Q: The target is a DUF1642 domain-containing protein from Lactobacillales.

Target sequence: MNKQELITRIEKIKYEHLHYNSPESMLLEQKHLILDLVEQFDEPQKPMVPKFVSEWFEDNKDVLDLAIFMAIRELDDEEWPHKTDFENWLDVVENKPIETLIRMKDGYEVKKEPLYYIKLPCGKNYDMFVDGRNGNLKVFLNGTPGTQYTEQQIKAIDARYWAFAVPVEEVEG

Starting binder: SRLDEIERRVEEMARESRDPYAARALKYLLENVRRGKRQGAEEFALREIEKALEFLSGLDDEEVREVIRAFRRLVRELLREFQ

Predicted starting complex, target first:
Amino acid sequence: MNKQELITRIEKIKYEHLHYNSPESMLLEQKHLILDLVEQFDEPQKPMVPKFVSEWFEDNKDVLDLAIFMAIRELDDEEWPHKTDFENWLDVVENKPIETLIRMKDGYEVKKEPLYYIKLPCGKNYDMFVDGRNGNLKVFLNGTPGTQYTEQQIKAIDARYWAFAVPVEEVEG
Amino acid sequence: SRLDEIERRVEEMARESRDPYAARALKYLLENVRRGKRQGAEEFALREIEKALEFLSGLDDEEVREVIRAFRRLVRELLREFQ
Repeated sequence: MNKQELITRIEKIKYEHLHYNSPESMLLEQKHLILDLVEQFDEPQKPMVPKFVSEWFEDNKDVLDLAIFMAIRELDDEEWPHKTDFENWLDVVENKPIETLIRMKDGYEVKKEPLYYIKLPCGKNYDMFVDGRNGNLKVFLNGTPGTQYTEQQIKAIDARYWAFAVPVEEVEG
Repeated sequence: SRLDEIERRVEEMARESRDPYAARALKYLLENVRRGKRQGAEEFALREIEKALEFLSGLDDEEVREVIRAFRRLVRELLREFQ
């Protein structure tokens, strides 16, 4: 149940028998006090986190209190020669890492990696897209695009293909 | 390497651990040992393990105390070898 649905339900409560045992003003005051408290209720928003944060969380969620304390203890003076993406994320105050990790217990979403087509220059009336796991060249007529790839997948096929990456949102509208 | 004995003992204890906190402590030790070897930072890894064992000594958990007893002396002895 979200905040607005709760407010709507409370507003529909009618005190049709207000003359029964209490002054009408006391019952209306109680309703207003409840609505004031609900308005202060801050509906928890699901965190949206990078995949490497979700992976750390899933590995540690059964003992989250200990795992967070151990990870934060290492943020001080000395650092590993090469830090992980999680450690770099944890070290950025703007990420609100402690609050975020605690709120992930109530559900979270993983940031989706952007997907791309590899669109090659072609004649005026044709679109040429790279397709398949190994980057086979295929010609598609009338905007039927090829395979959707992540940045890493494109670079694994051929780093030069990255220059021809087109976001899926721009092709599919 | 100097950390191989720690790694072997952690793996043995981790297979038999049923306490989630002791299991997490052993996982931390294992991750640090492997990272220390991989990154050429064995002394740093041992120092972080020593600090973690000191932190863990504040927990009221018997299986965690067993982890501390198993590794504290070995970690200190290995650290002396870097002097």

A: All structures and outcomes here are computed by a structure prediction model, so real binding may differ.

Q: What are the binder edits Y to R at position 28, R to Y at 35 and F to R at 44 likely to do to binding?

A: Likely diminish it greatly, with no reliable complex modelled. In the starting binder, Y28 touches target M70 and hydrogen-bonds to E74, R35 pairs with target E87, and F44 lies against target W80. Trading two rings for charges and losing a salt bridge could each contribute.

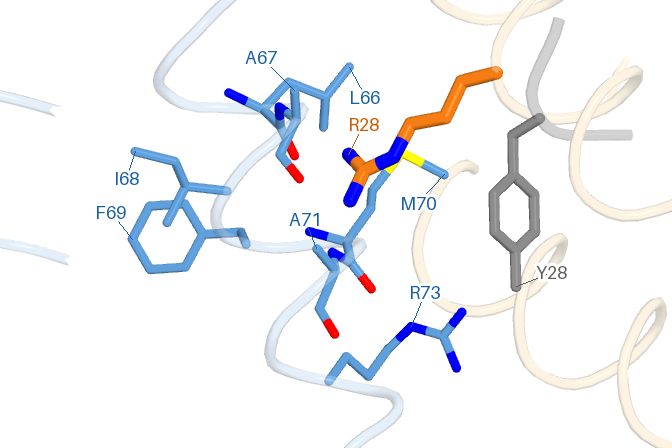
Y to R at position 28 is overlaid near target M70, with old side chains gray, new ones orange and target residues blue. Dashes in these pictures mark polar contacts in a single prediction; some don't hold up in repeat predictions, and the text doesn't count them.

Q: Do Q to R at position 39, A to G at 41 and L to K at 56 leave affinity intact?

A: No, predicted affinity drops sharply, and placement becomes uncertain. Binder Q39 and A41 normally touch target P81, and L56 meets target L66. Glycine removes a packing surface, while lysine may put a charge against a hydrophobic patch.

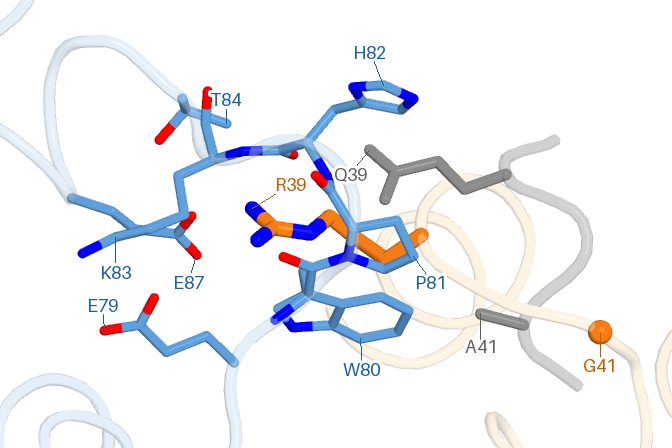
Q to R at position 39 and A to G at 41 are overlaid near target W80, P81 and H82.

Q: My colleague thinks R to Y at position 24 with E to I at 48 binds more poorly. Is that true?

A: Yes, much more poorly by prediction, without a dependable pose. The edits remove binder R24, which hydrogen-bonds to target N60, and E48, which pairs with target R73. Their separate effects are unclear.

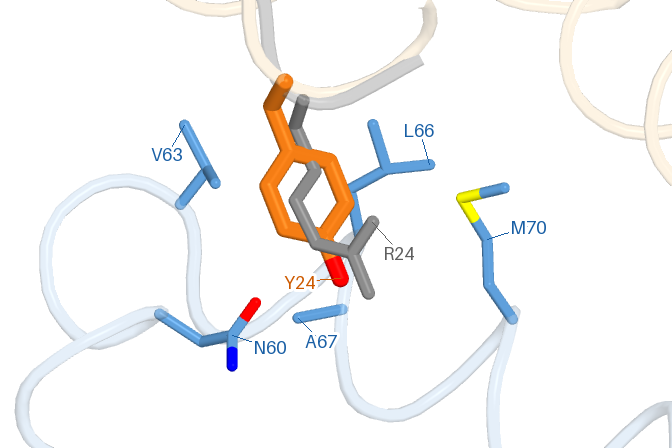
R to Y at position 24 is overlaid near target N60, V63 and L66.

Q: Are F to V at position 55, L to F at 56 and G to S at 58 worth it?

A: Probably, yes: a gain is predicted, and this design becomes the parent sequence for further edits. Binder V55 keeps target F69 and M70, exchanging L66 and R73 for L27. F56 reaches target M70 as well as L66, and S58 hydrogen-bonds to the target's K14 backbone. The ring at 56 may cover the hydrophobic patch better, though the edits share the credit.

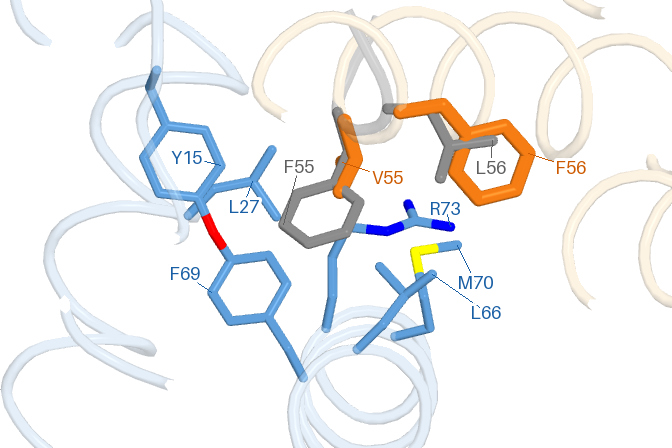
F to V at position 55 and L to F at 56 appear beside target L66, F69 and M70.

Q: Is a design with N to L at position 32 and K to Y at 51 expected to keep, gain or lose binding?

A: Likely to lose a great deal, and the model cannot place it reliably. In the parent sequence, N32 touches target W80 and K51 forms a salt bridge with target D77, which tyrosine cannot replace.

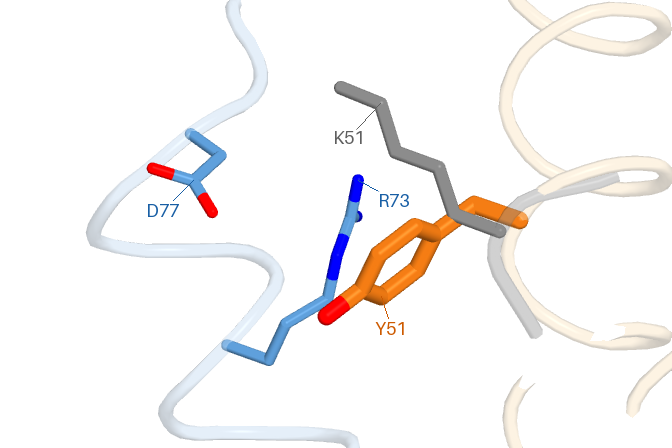
K to Y at position 51 appears near target R73 and D77.

Q: What are P to S at position 20, Y to W at 21, Y to I at 28 and E to Y at 48 likely to do?

A: Likely weaken binding severely, leaving no trustworthy pose. Binder P20 only grazes the target, but Y21 and Y28 hydrogen-bond to target D65 and E74, and E48 pairs with target R73. Losing both original tyrosine hydroxyls and that pairing may be too much.

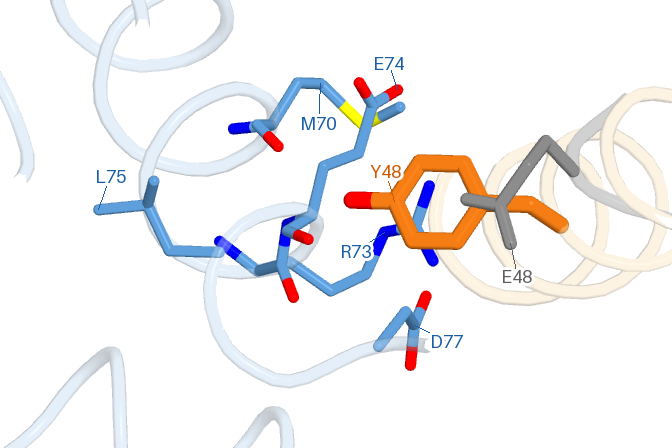
E to Y at position 48 is overlaid near target R73, E74 and D77.

Q: Does affinity survive N to V at position 32, R to K at 47 and E to S at 48?

A: Not fully; it is predicted to drop. Binder V32 still touches target W80, and K47 only brushes target E79. S48 trades the salt bridge with target R73 for a hydrogen bond to E74, perhaps a poor exchange. Binder Y28 and Q39 also lose some packing.

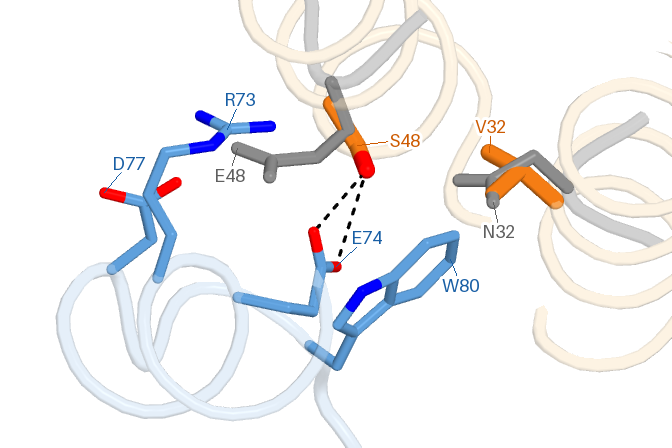
E to S at position 48 and N to V at 32 appear near target R73, E74 and W80.

Q: Is my colleague right that R to F at position 24 with R to K at 65 weakens binding?

A: No, stronger binding is predicted, and both edits enter the parent sequence. Binder F24 gives up arginine's hydrogen bond to target N60 but spreads across V63, L66, A67 and M70. A ring suits that nonpolar surface and probably explains the gain, since binder position 65 has no lasting target contact.

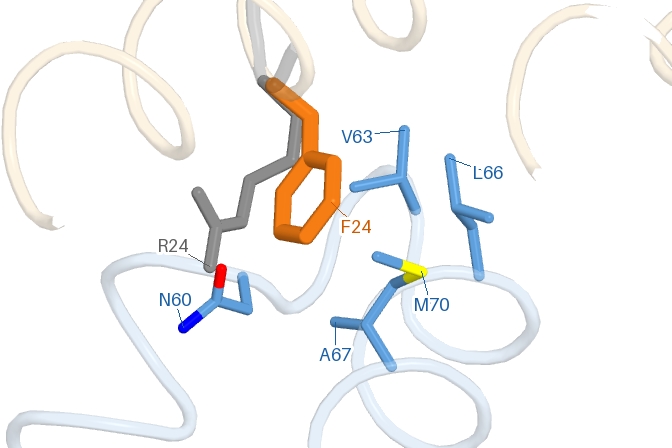
R to F at position 24 appears among target V63, L66, A67 and M70.

Q: Is F to Q at position 24 with F to L at 44 worth trying?

A: Probably not; binding is predicted to fall. Binder Q24 recovers the hydrogen bond to target N60 but loses L66, A67 and M70. L44 keeps target W80 while losing D77 and E79. One polar bond seemingly cannot repay the lost packing.

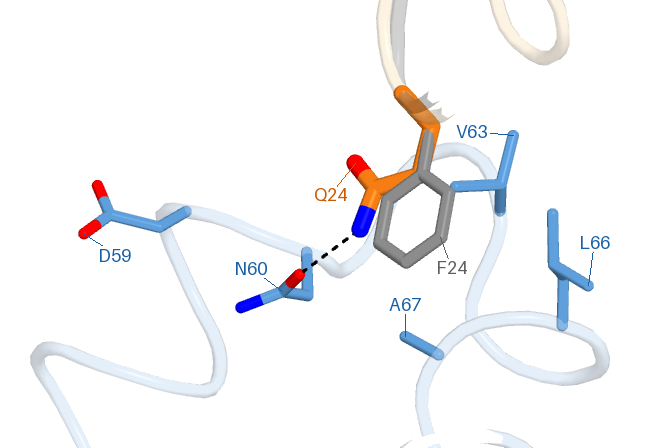
F to Q at position 24 appears near target N60, V63 and L66.

Q: Would F to L at position 24, N to M at 32, F to Y at 44 and K to M at 51 keep, gain or lose binding?

A: Likely lose it heavily. Binder L24 no longer reaches target M70, M51 loses a faint contact with target D77, and Y21 stops packing against target D65. Yet M32 settles against target E74 and W80, and Y44 hydrogen-bonds to the target's E78 backbone, so the contacts hardly explain so large a fall.

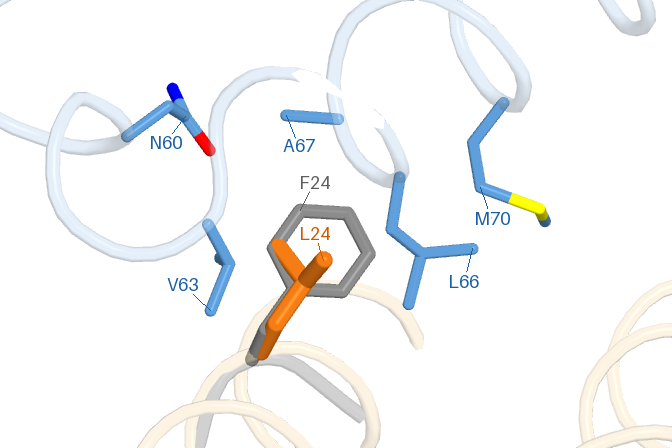
F to L at position 24 appears near target V63, L66 and M70.

Q: What should G to L at position 36 and F to W at 44 do to binding?

A: Likely reduce it drastically, with the pose left unresolved. Binder G36 and F44 both border target W80, so enlarging them may crowd that ring.

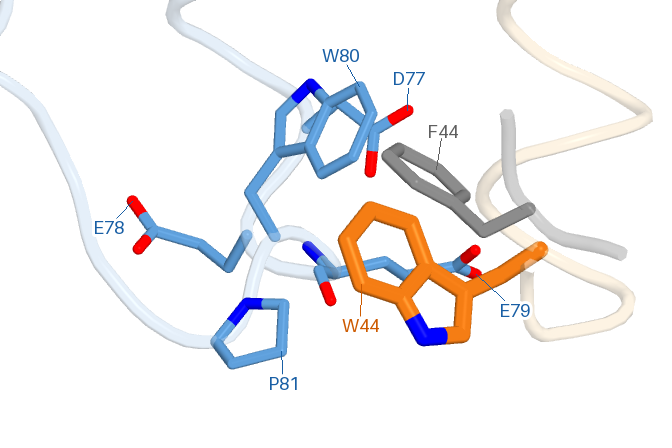
F to W at position 44 is overlaid near target D77, E79 and W80.

Q: Do K to H at position 27, R to F at 35 and F to M at 56 preserve affinity?

A: No, a steep drop is predicted, with no convincing complex. Binder K27 has no regular partner, but R35 ties together target W80, the H82 backbone and E87. Phenylalanine cannot supply those polar bonds, and M56 removes the ring against target L66 and M70.

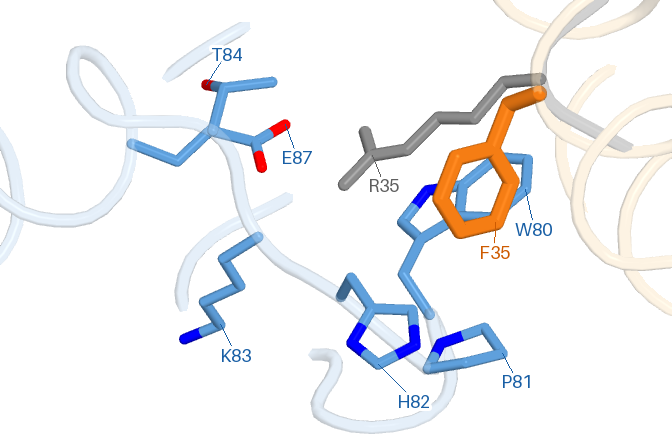
R to F at position 35 is overlaid near target W80, H82 and E87.

Q: My colleague expects poorer binding from K to R at position 27, E to Q at 31, F to L at 44 and E to K at 48. Is that right?

A: No, predicted binding improves, and all these edits join the parent sequence. Binder E48 paired with target R73 but sat near acidic E74 and D77. K48 forms salt bridges with both, hydrogen-bonds to the E78 backbone and touches W80. Binder R27 adds hydrogen bonds to target N60 and the D59 backbone, L44 rests on target E78 and W80, and Q31 stays clear. Better charge matching plausibly helps, though no edit is isolated.

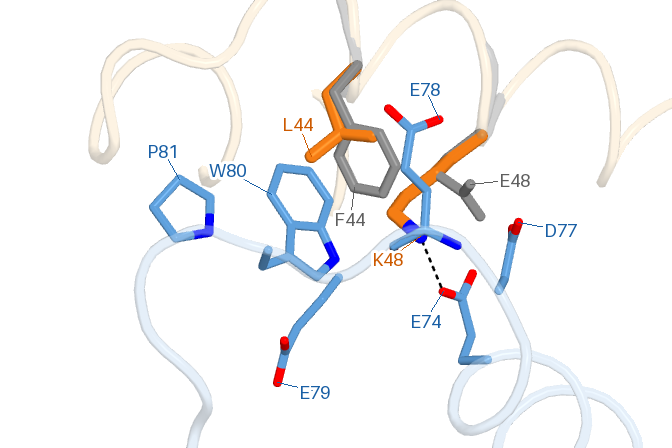
E to K at position 48 and F to L at 44 appear near target E74, D77 and W80.

Q: Are V to A at position 33 and I to M at 49 worthwhile?

A: Not for binding; little change is expected, and the parent sequence stays. Neither binder position engages the target steadily, before or after.

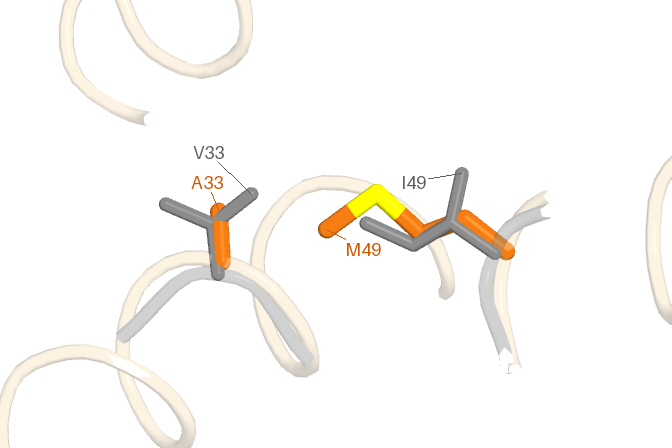
V to A at position 33 and I to M at 49 appear with no target residue close enough to draw.

Q: What is expected of N to G at position 32, V to F at 55 and E to P at 62?

A: Binding likely stays about the same, so the edits are not kept. Binder G32 loosens contact with target W80, F55 adds target L66, and P62 has no steady partner. Position 55 appears to accept either hydrophobic side chain, although effects could cancel.

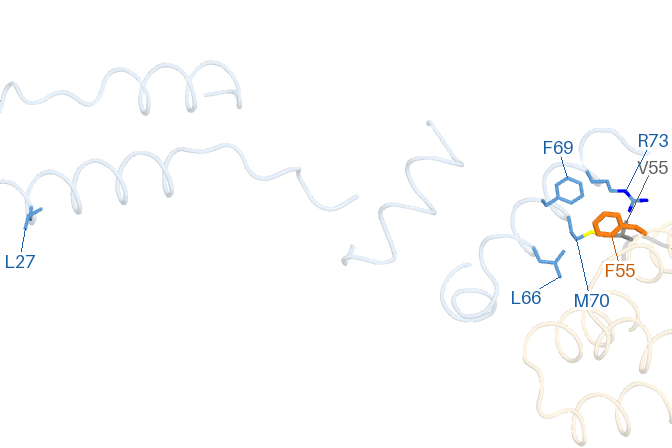
V to F at position 55 appears beside target L66, F69, M70 and R73.

Q: What are Y to F at position 21, R to K at 35 and A to L at 41 likely to do?

A: Likely diminish binding. Binder F21 lacks the hydroxyl that bonds to target D65. K35 keeps target W80 and E87 but loses the H82 backbone bond, as does binder Q39, while L41 still touches target W80 and P81. Even conservative swaps apparently cost useful hydrogen bonds.

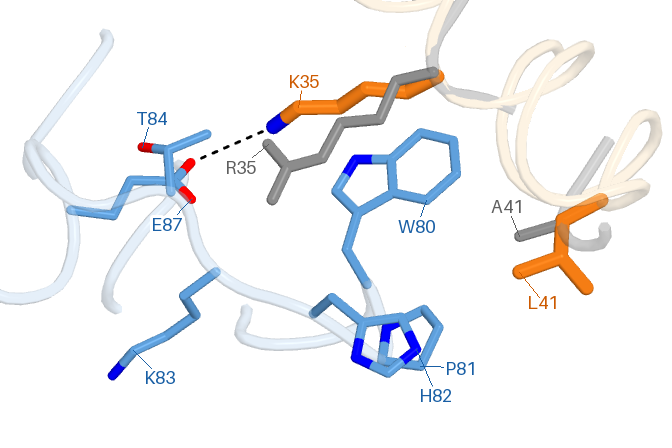
R to K at position 35 and A to L at 41 appear near target W80, H82 and E87.

Q: Which design is best overall?

A: The one that brings in R27, Q31, L44 and K48, on top of F24, V55, F56, S58 and K65. It is predicted to bind far better than the start, with a confidently modelled interface.

Final binder: SRLDEIERRVEEMARESRDPYAAFALRYLLQNVRRGKRQGAEELALRKIEKALEVFSSLDDEEVKEVIRAFRRLVRELLREFQ

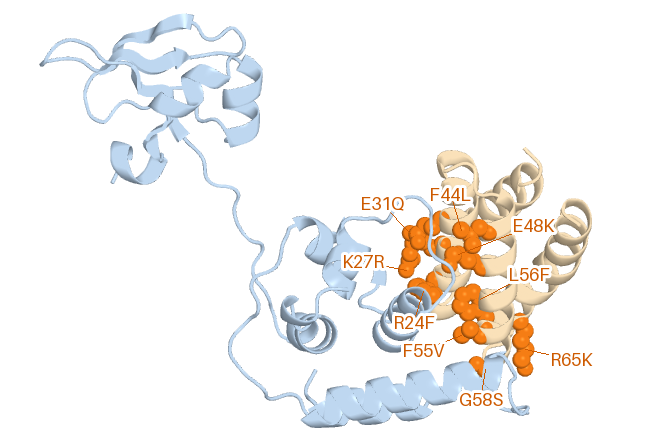
The final complex shows the target in pale blue, the binder in pale orange and changed side chains as orange spheres.

Q: What does this target want from a binder?

A: The predictions favor hydrophobic cover for target V63, L66, A67, F69 and M70, supplied by binder F24, F56, L59 and valine or phenylalanine at 55. Binder Y21 and Y28 combine packing with hydrogen bonds to target D65 and E74, while R27 bonds to target D59 and N60.

Around target W80 and P81, they favor modest side chains such as binder A41, L44 and A45, with R35 and Q39 bonding to the target's H82 backbone. Acidic target E74, D77, E78 and E87 suit positive partners at binder positions 35, 47, 48 and 51.

Judging mostly from combined edits, they argue against polar residues at binder positions 24 and 56, added bulk at 36 and 44, and replacing Y21, Y28 or R35.